Mutating a nanobody against a YlxR family protein

The target, a YlxR family protein from Actinomycetota: MGPERTCIGCRRRTPQAELARISWSDPDGGGQGGLVVGRGGVGRGAWLHPDVGCAEALRPGALARALRRPLTDGQVAALLTAWPPR

The starting nanobody: QVQLVESGGGSVQAGGSLRLSCAASGYIDSGYTLGWFRQAPGKEREGVAALYVRRGITYYADSVKGRFTVSLDNAKNTVYLQMNSLKPEDTALYYCAATRRLILSVNGQEYYDYWGQGTQVTVSA

Folding the sequences together gives this model.
């Protein structure tokens, strides 16, 4: 059994392999950072099932709390519009 | 694997327009994020534009908003950067880049897996 993470949508502990990782990236320090979906980044990640149901279950502010950084409504909306990742 | 080759760079006077092309070899499916980056002499490389293909979501650096447009022609497997109202500060080596990650930012260059060689754009006053 591989490592488990809590999905921030449905709140179930789930094998990490079944979840998508969301992180914040500002690698050049330019202040125009943004959300990235995918493995291999550094820093804090949030984990969410790659399905519409868990995206719809996401409570207000849950992503910002999981990443410990403020997010604009536009940033969250763009992520939800792009969900699920391929 | 994806290989990217930029073209369309050149010299132009301020106020002019150029269209950069980035021909991709290999399949670019809807899960790709496509980006344009630039690097002026003595400066760090910076993001210019990004396009998440599946949803057509675009991002632009504040310095180019309203002047530059990124697009993809799936039939030609070619990414474009239309650059209008060019300024001397747009002078740089422009790079096309691609990744199968979802990047919701004009930044994030370290997450791009495939890069072109760059094409020079020079804007004279």
């Amino acid at each position: 059994m591989g490592p488990e993470r809590t999905c921030i949508g449905c709140r179930r502990r789930t094998p990490q392999a079944e979840l998508a990782r969301i992180s914040w990236s500002d690698p050049d320090g330019g202040g125009q950072g943004g959300l990235v979906v995918g493995r291999g980044g550094v820093g804090r990640g949030a984990w969410l099932h790659p399905d519409v149901g868990c995206a719809e279950a996401l409570r207000p502010g849950a992503l910002a709390r999981a990443l410990r950084r403020p997010l604009t409504d536009g940033q969250v909306a763009a992520l939800l519009t792009a969900w699920p990742p391929r | 694997q994806v290989q990217l080759v930029e073209s369309g760079g050149g010299s132009v006077q301020a106020g002019g327009s150029l269209r950069l092309s980035c021909a991709a070899s290999g399949y670019i499916d809807s899960g790709y994020t496509l980006g344009w980056f630039r690097q002026a002499p003595g400066k760090e490389r910076e993001g210019v534009a990004a396009l998440y293909v599946r949803r057509g979501i675009t991002y632009y650096a504040d310095s180019v908003k309203g002047r530059f447009t990124v697009s993809l022609d799936n039939a030609k497997n070619t990414v474009y950067l239309q650059m209008n109202s060019l300024k001397p500060e747009d002078t740089a080596l422009y790079y096309c880049a691609a990744t199968r990650r979802l990047i919701l930012s004009v930044n994030g260059q370290e997450y791009y897996d495939y890069w072109g060689q760059g094409t020079q754009v020079t804007v004279s006053a």

The site combined a target strand (G34 to V37), the glycine-rich loop after it, a helix carrying A78, L79 and A82, and the tail ending at R86. The nanobody's CDR3 paired with the strand through the backbones of L102 and L104, while CDR2 lay against the helix and tail. Numbering is sequential along each chain rather than by an antibody scheme. All structures and binding outcomes here were computed, and none was measured.

The first design combined I to K at position 57 with G to F at position 108, and was computed to be strongly unfavorable against the start. The binder's I57 had rested on target A82, and G108 had grazed target S25. No reliable pose emerged, so either the new charge or the added bulk could have been responsible.

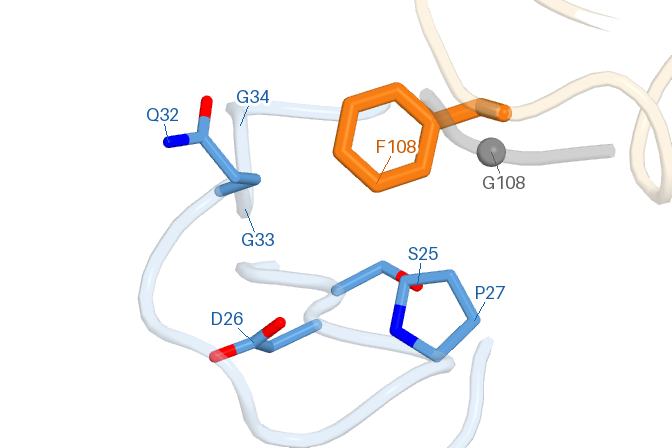
G to F at position 108 near target S25, D26 and P27, with the old side chain gray, the new one orange and target residues blue. In every panel, a dashed line is a polar contact in that particular model; the text counts only contacts that most of the models share.

Pairing L to Y at position 104 with N to D at position 107 was also computed to be strongly unfavorable. L104 had nestled among target L35, A78 and L79, and N107 had hydrogen-bonded to the target's Q32 backbone. The variant could not be placed with confidence. Tyrosine may have crowded that hydrophobic patch, but the pair did not isolate it.

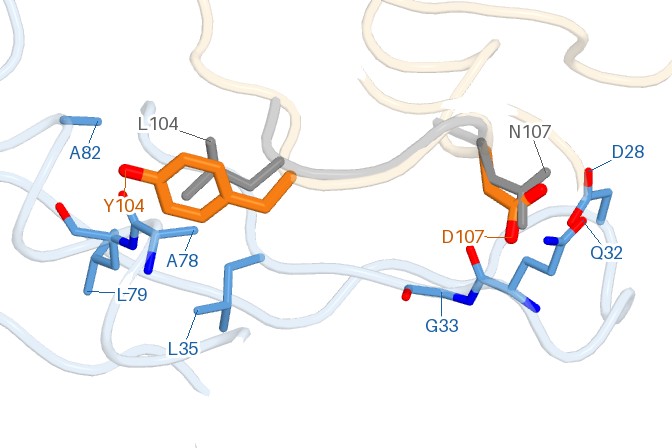
L to Y at position 104 and N to D at position 107, laid onto the earlier pose near target Q32, L35, A78 and L79.

Y to L at position 111 was computed to be unfavorable. The tyrosine had covered target S25, V36 and G41. Leucine gave no dependable pose, perhaps because it lacked a flat ring to span that surface.

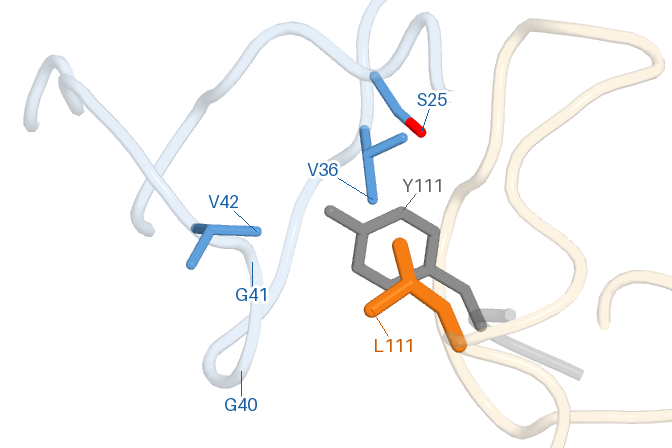
Y to L at position 111, with target S25, V36 and G41.

For Y to E at position 52, the computed effect was strongly unfavorable. Y52 had leaned on target A82, and the glutamate version had no clear placement. A carboxylate beside that methyl group would plausibly lose water without adequate compensation.

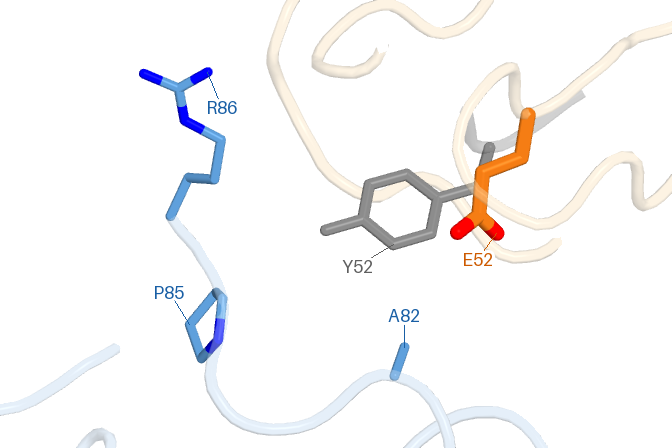
Y to E at position 52, with target A82, P85 and R86.

G to A at position 31 was computed to be neutral. Alanine packed against target R86, which glycine had only brushed, while the binder's R54 lost its hydrogen bond to the target's A82 backbone. These may have offset each other, and the mutation was not kept.

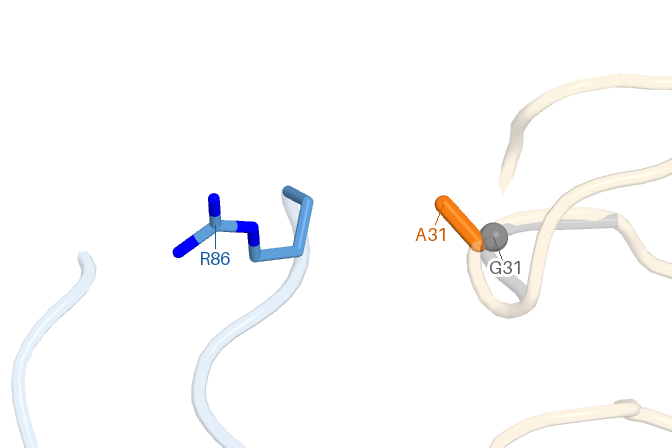
G to A at position 31, with target R86.

Y to I at position 52 made little computed difference and was also left behind. Isoleucine gave up the contact with target A82. Elsewhere, binder R101 gained packing on target G38, and binder S105 lost its bond to the target's Q32 backbone. The ring thus seemed dispensable here, which pointed to charge as glutamate's problem.

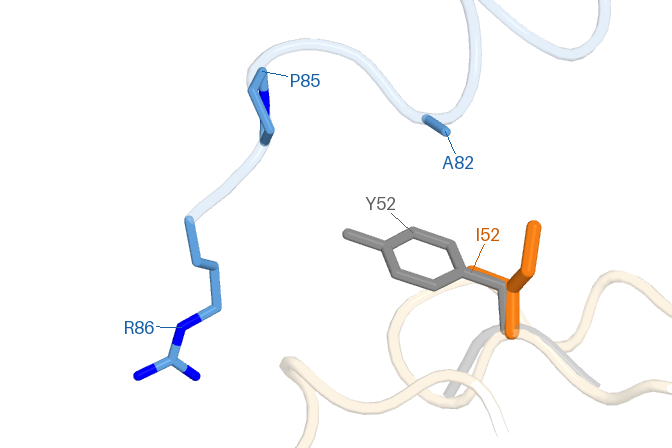
Y to I at position 52, with target A82, P85 and R86.

The design with L to W at position 104 was computed to be strongly unfavorable, and its pose was uncertain. Leucine had both paired with the backbone of target L35 and reached the helix at A78 and L79. An indole was probably too large to do both.

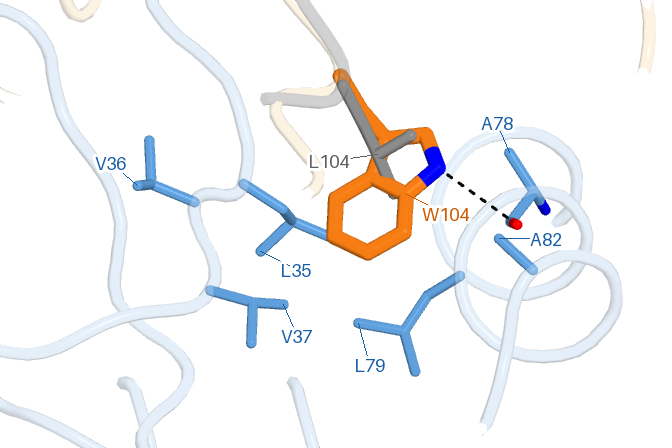
L to W at position 104, with target L35, A78 and L79.

L to I at position 104 came out as computationally unfavorable too, again without a trustworthy pose. Isoleucine matches leucine in size but branches closer to the backbone, so the space between target L35 and the helix appeared to select for shape as well as volume.

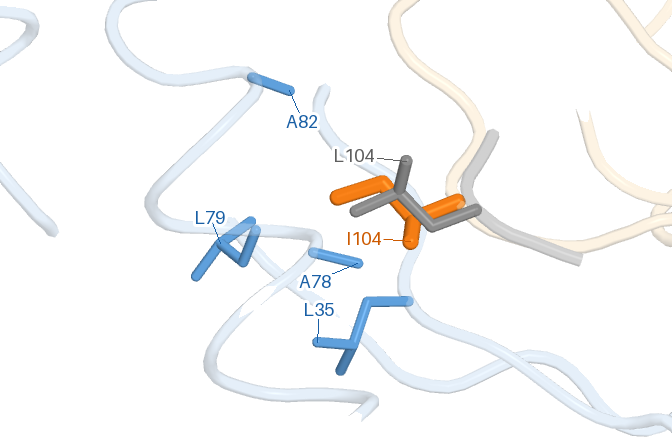
L to I at position 104, with target L35, A78, L79 and A82.

Y to R at position 111 was computed to be strongly unfavorable. No convincing arrangement replaced the ring's contacts with target S25, V36 and G41. Like leucine, arginine lacks an aromatic face, and it also brought charge to an uncharged patch.

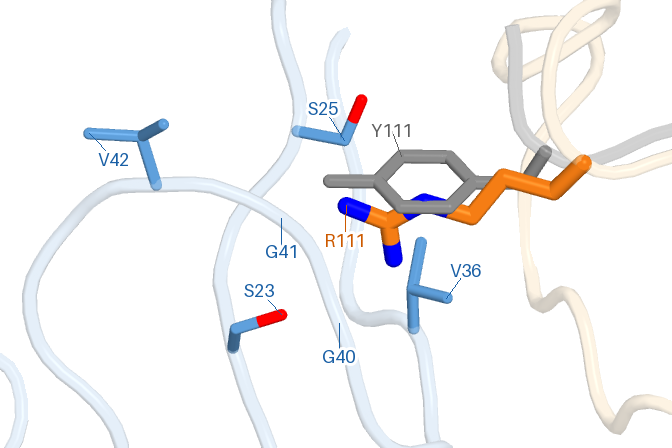
Y to R at position 111, with target S25, V36 and G41.

With R to W at position 101, the computed result was unfavorable. Arginine had hydrogen-bonded to the backbone of target R39. Tryptophan yielded no settled pose, and its double ring may have fitted poorly against that loop.

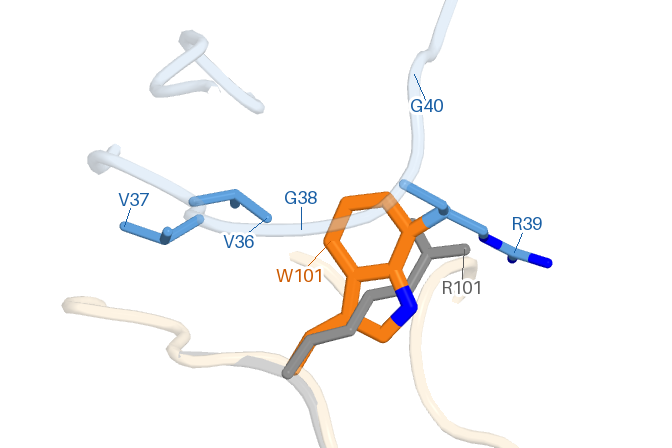
R to W at position 101, with target V36, G38, R39 and G40.

L to Y at position 102 was computed to be strongly unfavorable, leaving the complex poorly defined. L102 had paired with the backbone of target V37 and packed between V37 and A82. A longer, polar-tipped ring could have disturbed both roles.

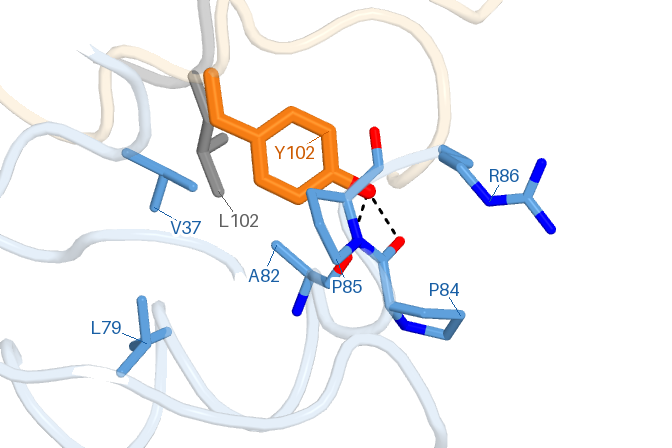
L to Y at position 102, with target V37, A82 and P85.

R to Y at position 54 together with N to G at position 107 was computed to be favorable, and became the best design so far. R54 had bonded to the target's backbone at A82 and P84, but sat near the like-charged R86. Tyrosine lost those bonds and still packed on R86, while G107 kept only a glancing contact with target Q32. Binder Y52 traded its packing on target A82 for a bond to the R86 backbone, and binder R55 and L104 lost contacts with target T81 and A78, respectively. Relief of charge repulsion was a plausible explanation, though neither mutation was tested alone.

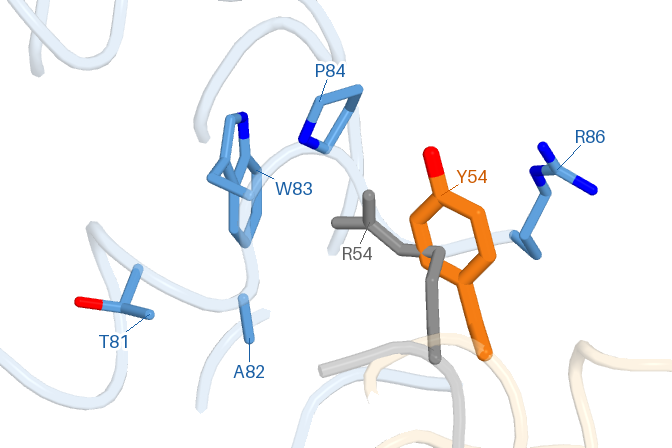
R to Y at position 54, with target A82, P84 and R86.

On that new background, R to Y at position 101 plus G to L at position 107 was computed to be strongly unfavorable. R101 had still bonded to the target's R39 backbone, and G107 had skimmed Q32. With no credible pose, the tyrosine's effect could not be separated from that of stiffening CDR3 by removing a glycine.

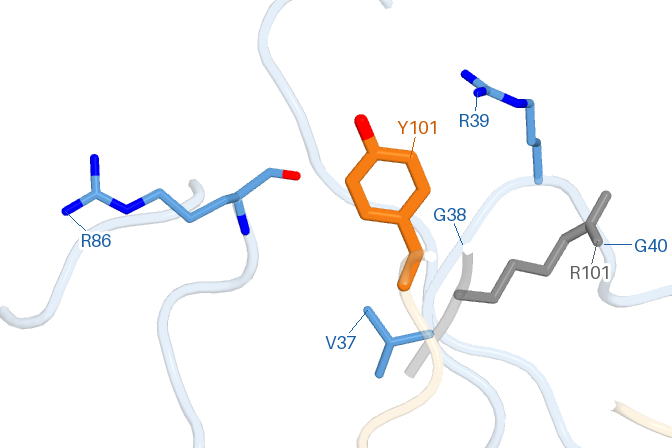
R to Y at position 101, with target G38, R39 and G40.

S to E at position 30 and G to S at position 56 were jointly computed to be favorable, and both were carried forward. S30 had hydrogen-bonded to target R86, whereas E30 packed against it, bringing an opposite charge nearby. Position 56 made no lasting target contact either way. Binder Y52 and Y54 gained packing on target A82, and framework E46 on target G29, while binder R55 lost a bond to the target's W83 backbone. Charge complementarity may have helped, but the credit belonged to the pair.

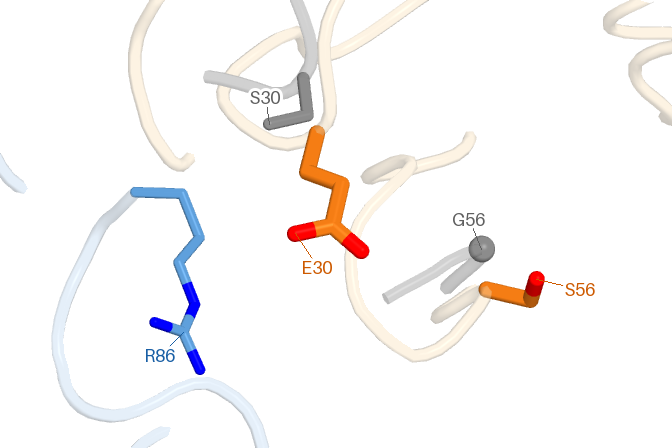
S to E at position 30 and G to S at position 56, with target R86.

Against this best design so far, G to H at position 31 with G to K at position 108 was computed to be strongly unfavorable. H31 packed on target R86, which glycine had hardly reached, but binder E30 and Y52 lost their hold on it. G108's backbone bond to target D28 gave way to a bond from K108 to the D26 backbone. New hydrogen bonds from binder R101 and Y111 did not compensate. Histidine may have crowded the neighbors of R86, although lysine could also have contributed.

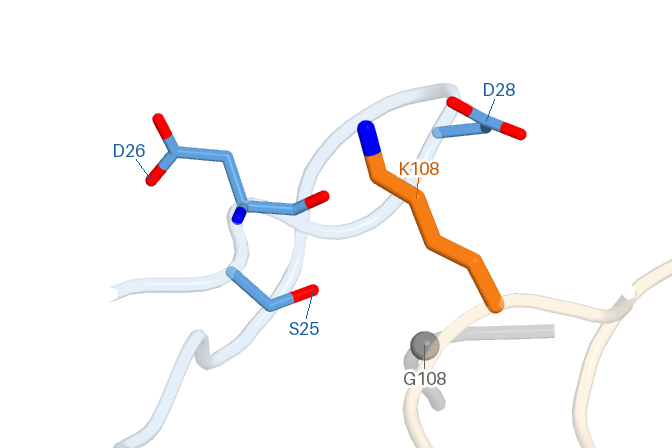
G to K at position 108, with target S25, D26 and D28.

R to F at position 101 was computed to be favorable and was kept. In place of arginine's bond to the R39 backbone, the ring lay across target V36, G38, R39 and G40. This came despite lost packing by binder E30, E46 and Y54. Glycines leave their backbone exposed, which can suit a flat ring. Since tryptophan had fared worse, as had tyrosine in a double mutant, the preference seemed to be for a compact, nonpolar one.

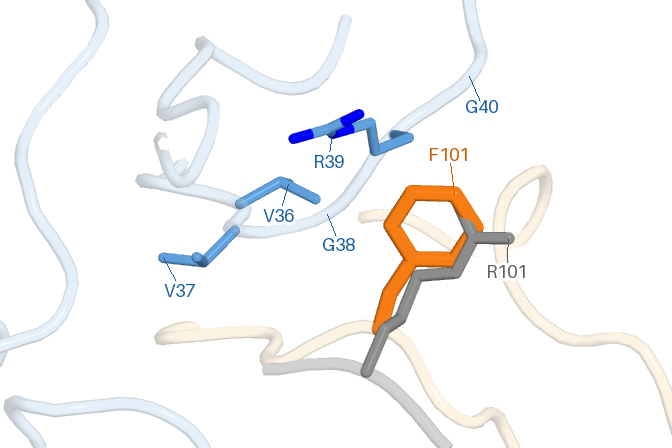
R to F at position 101, with target V36, G38, R39 and G40.

Y to F at position 59 was also computed to be favorable and was retained. Tyrosine had only grazed target A78, whereas phenylalanine packed on it. Binder L104 regained its contact with A78, and binder E30 returned to target R86. Removing the hydroxyl probably let the ring settle against the nonpolar helix face.

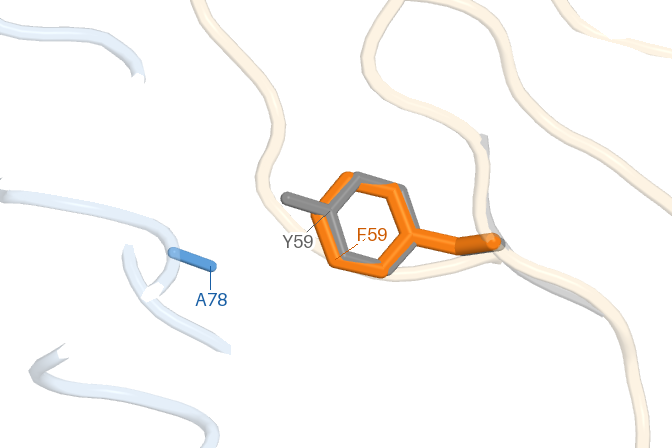
Y to F at position 59, with target A78.

That design was the best overall, with a confidently predicted interface and a computed outcome far more favorable than the start's. It carried E30, Y54, S56, F59, F101 and G107, and its E30 formed a modelled salt bridge with target R86.

Its sequence: QVQLVESGGGSVQAGGSLRLSCAASGYIDEGYTLGWFRQAPGKEREGVAALYVYRSITFYADSVKGRFTVSLDNAKNTVYLQMNSLKPEDTALYYCAATRFLILSVGGQEYYDYWGQGTQVTVSA

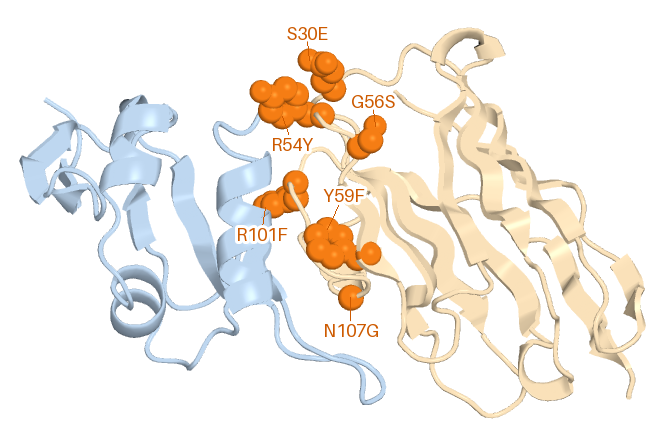
The final complex, with the target pale blue, the binder pale orange and side chains that differ from the start as orange spheres.

For this target, the predictions favored a CDR3 paired with the strand at target L35 and V37, with leucines at binder positions 102 and 104 reaching toward the helix. They favored tyrosine at 111 over target V36 and G41, phenylalanine at 101 on the glycine-rich loop, and phenylalanine at 59 against target A78. Around target R86 they leaned toward glutamate at 30 and tyrosine rather than arginine at 54, though each arrived with a second mutation. They argued against tyrosine at 102, tryptophan or isoleucine at 104, leucine or arginine at 111, tryptophan at 101 and glutamate at 52. Large replacements for the glycines at 31, 107 and 108 also looked risky, but were seen only in double mutants.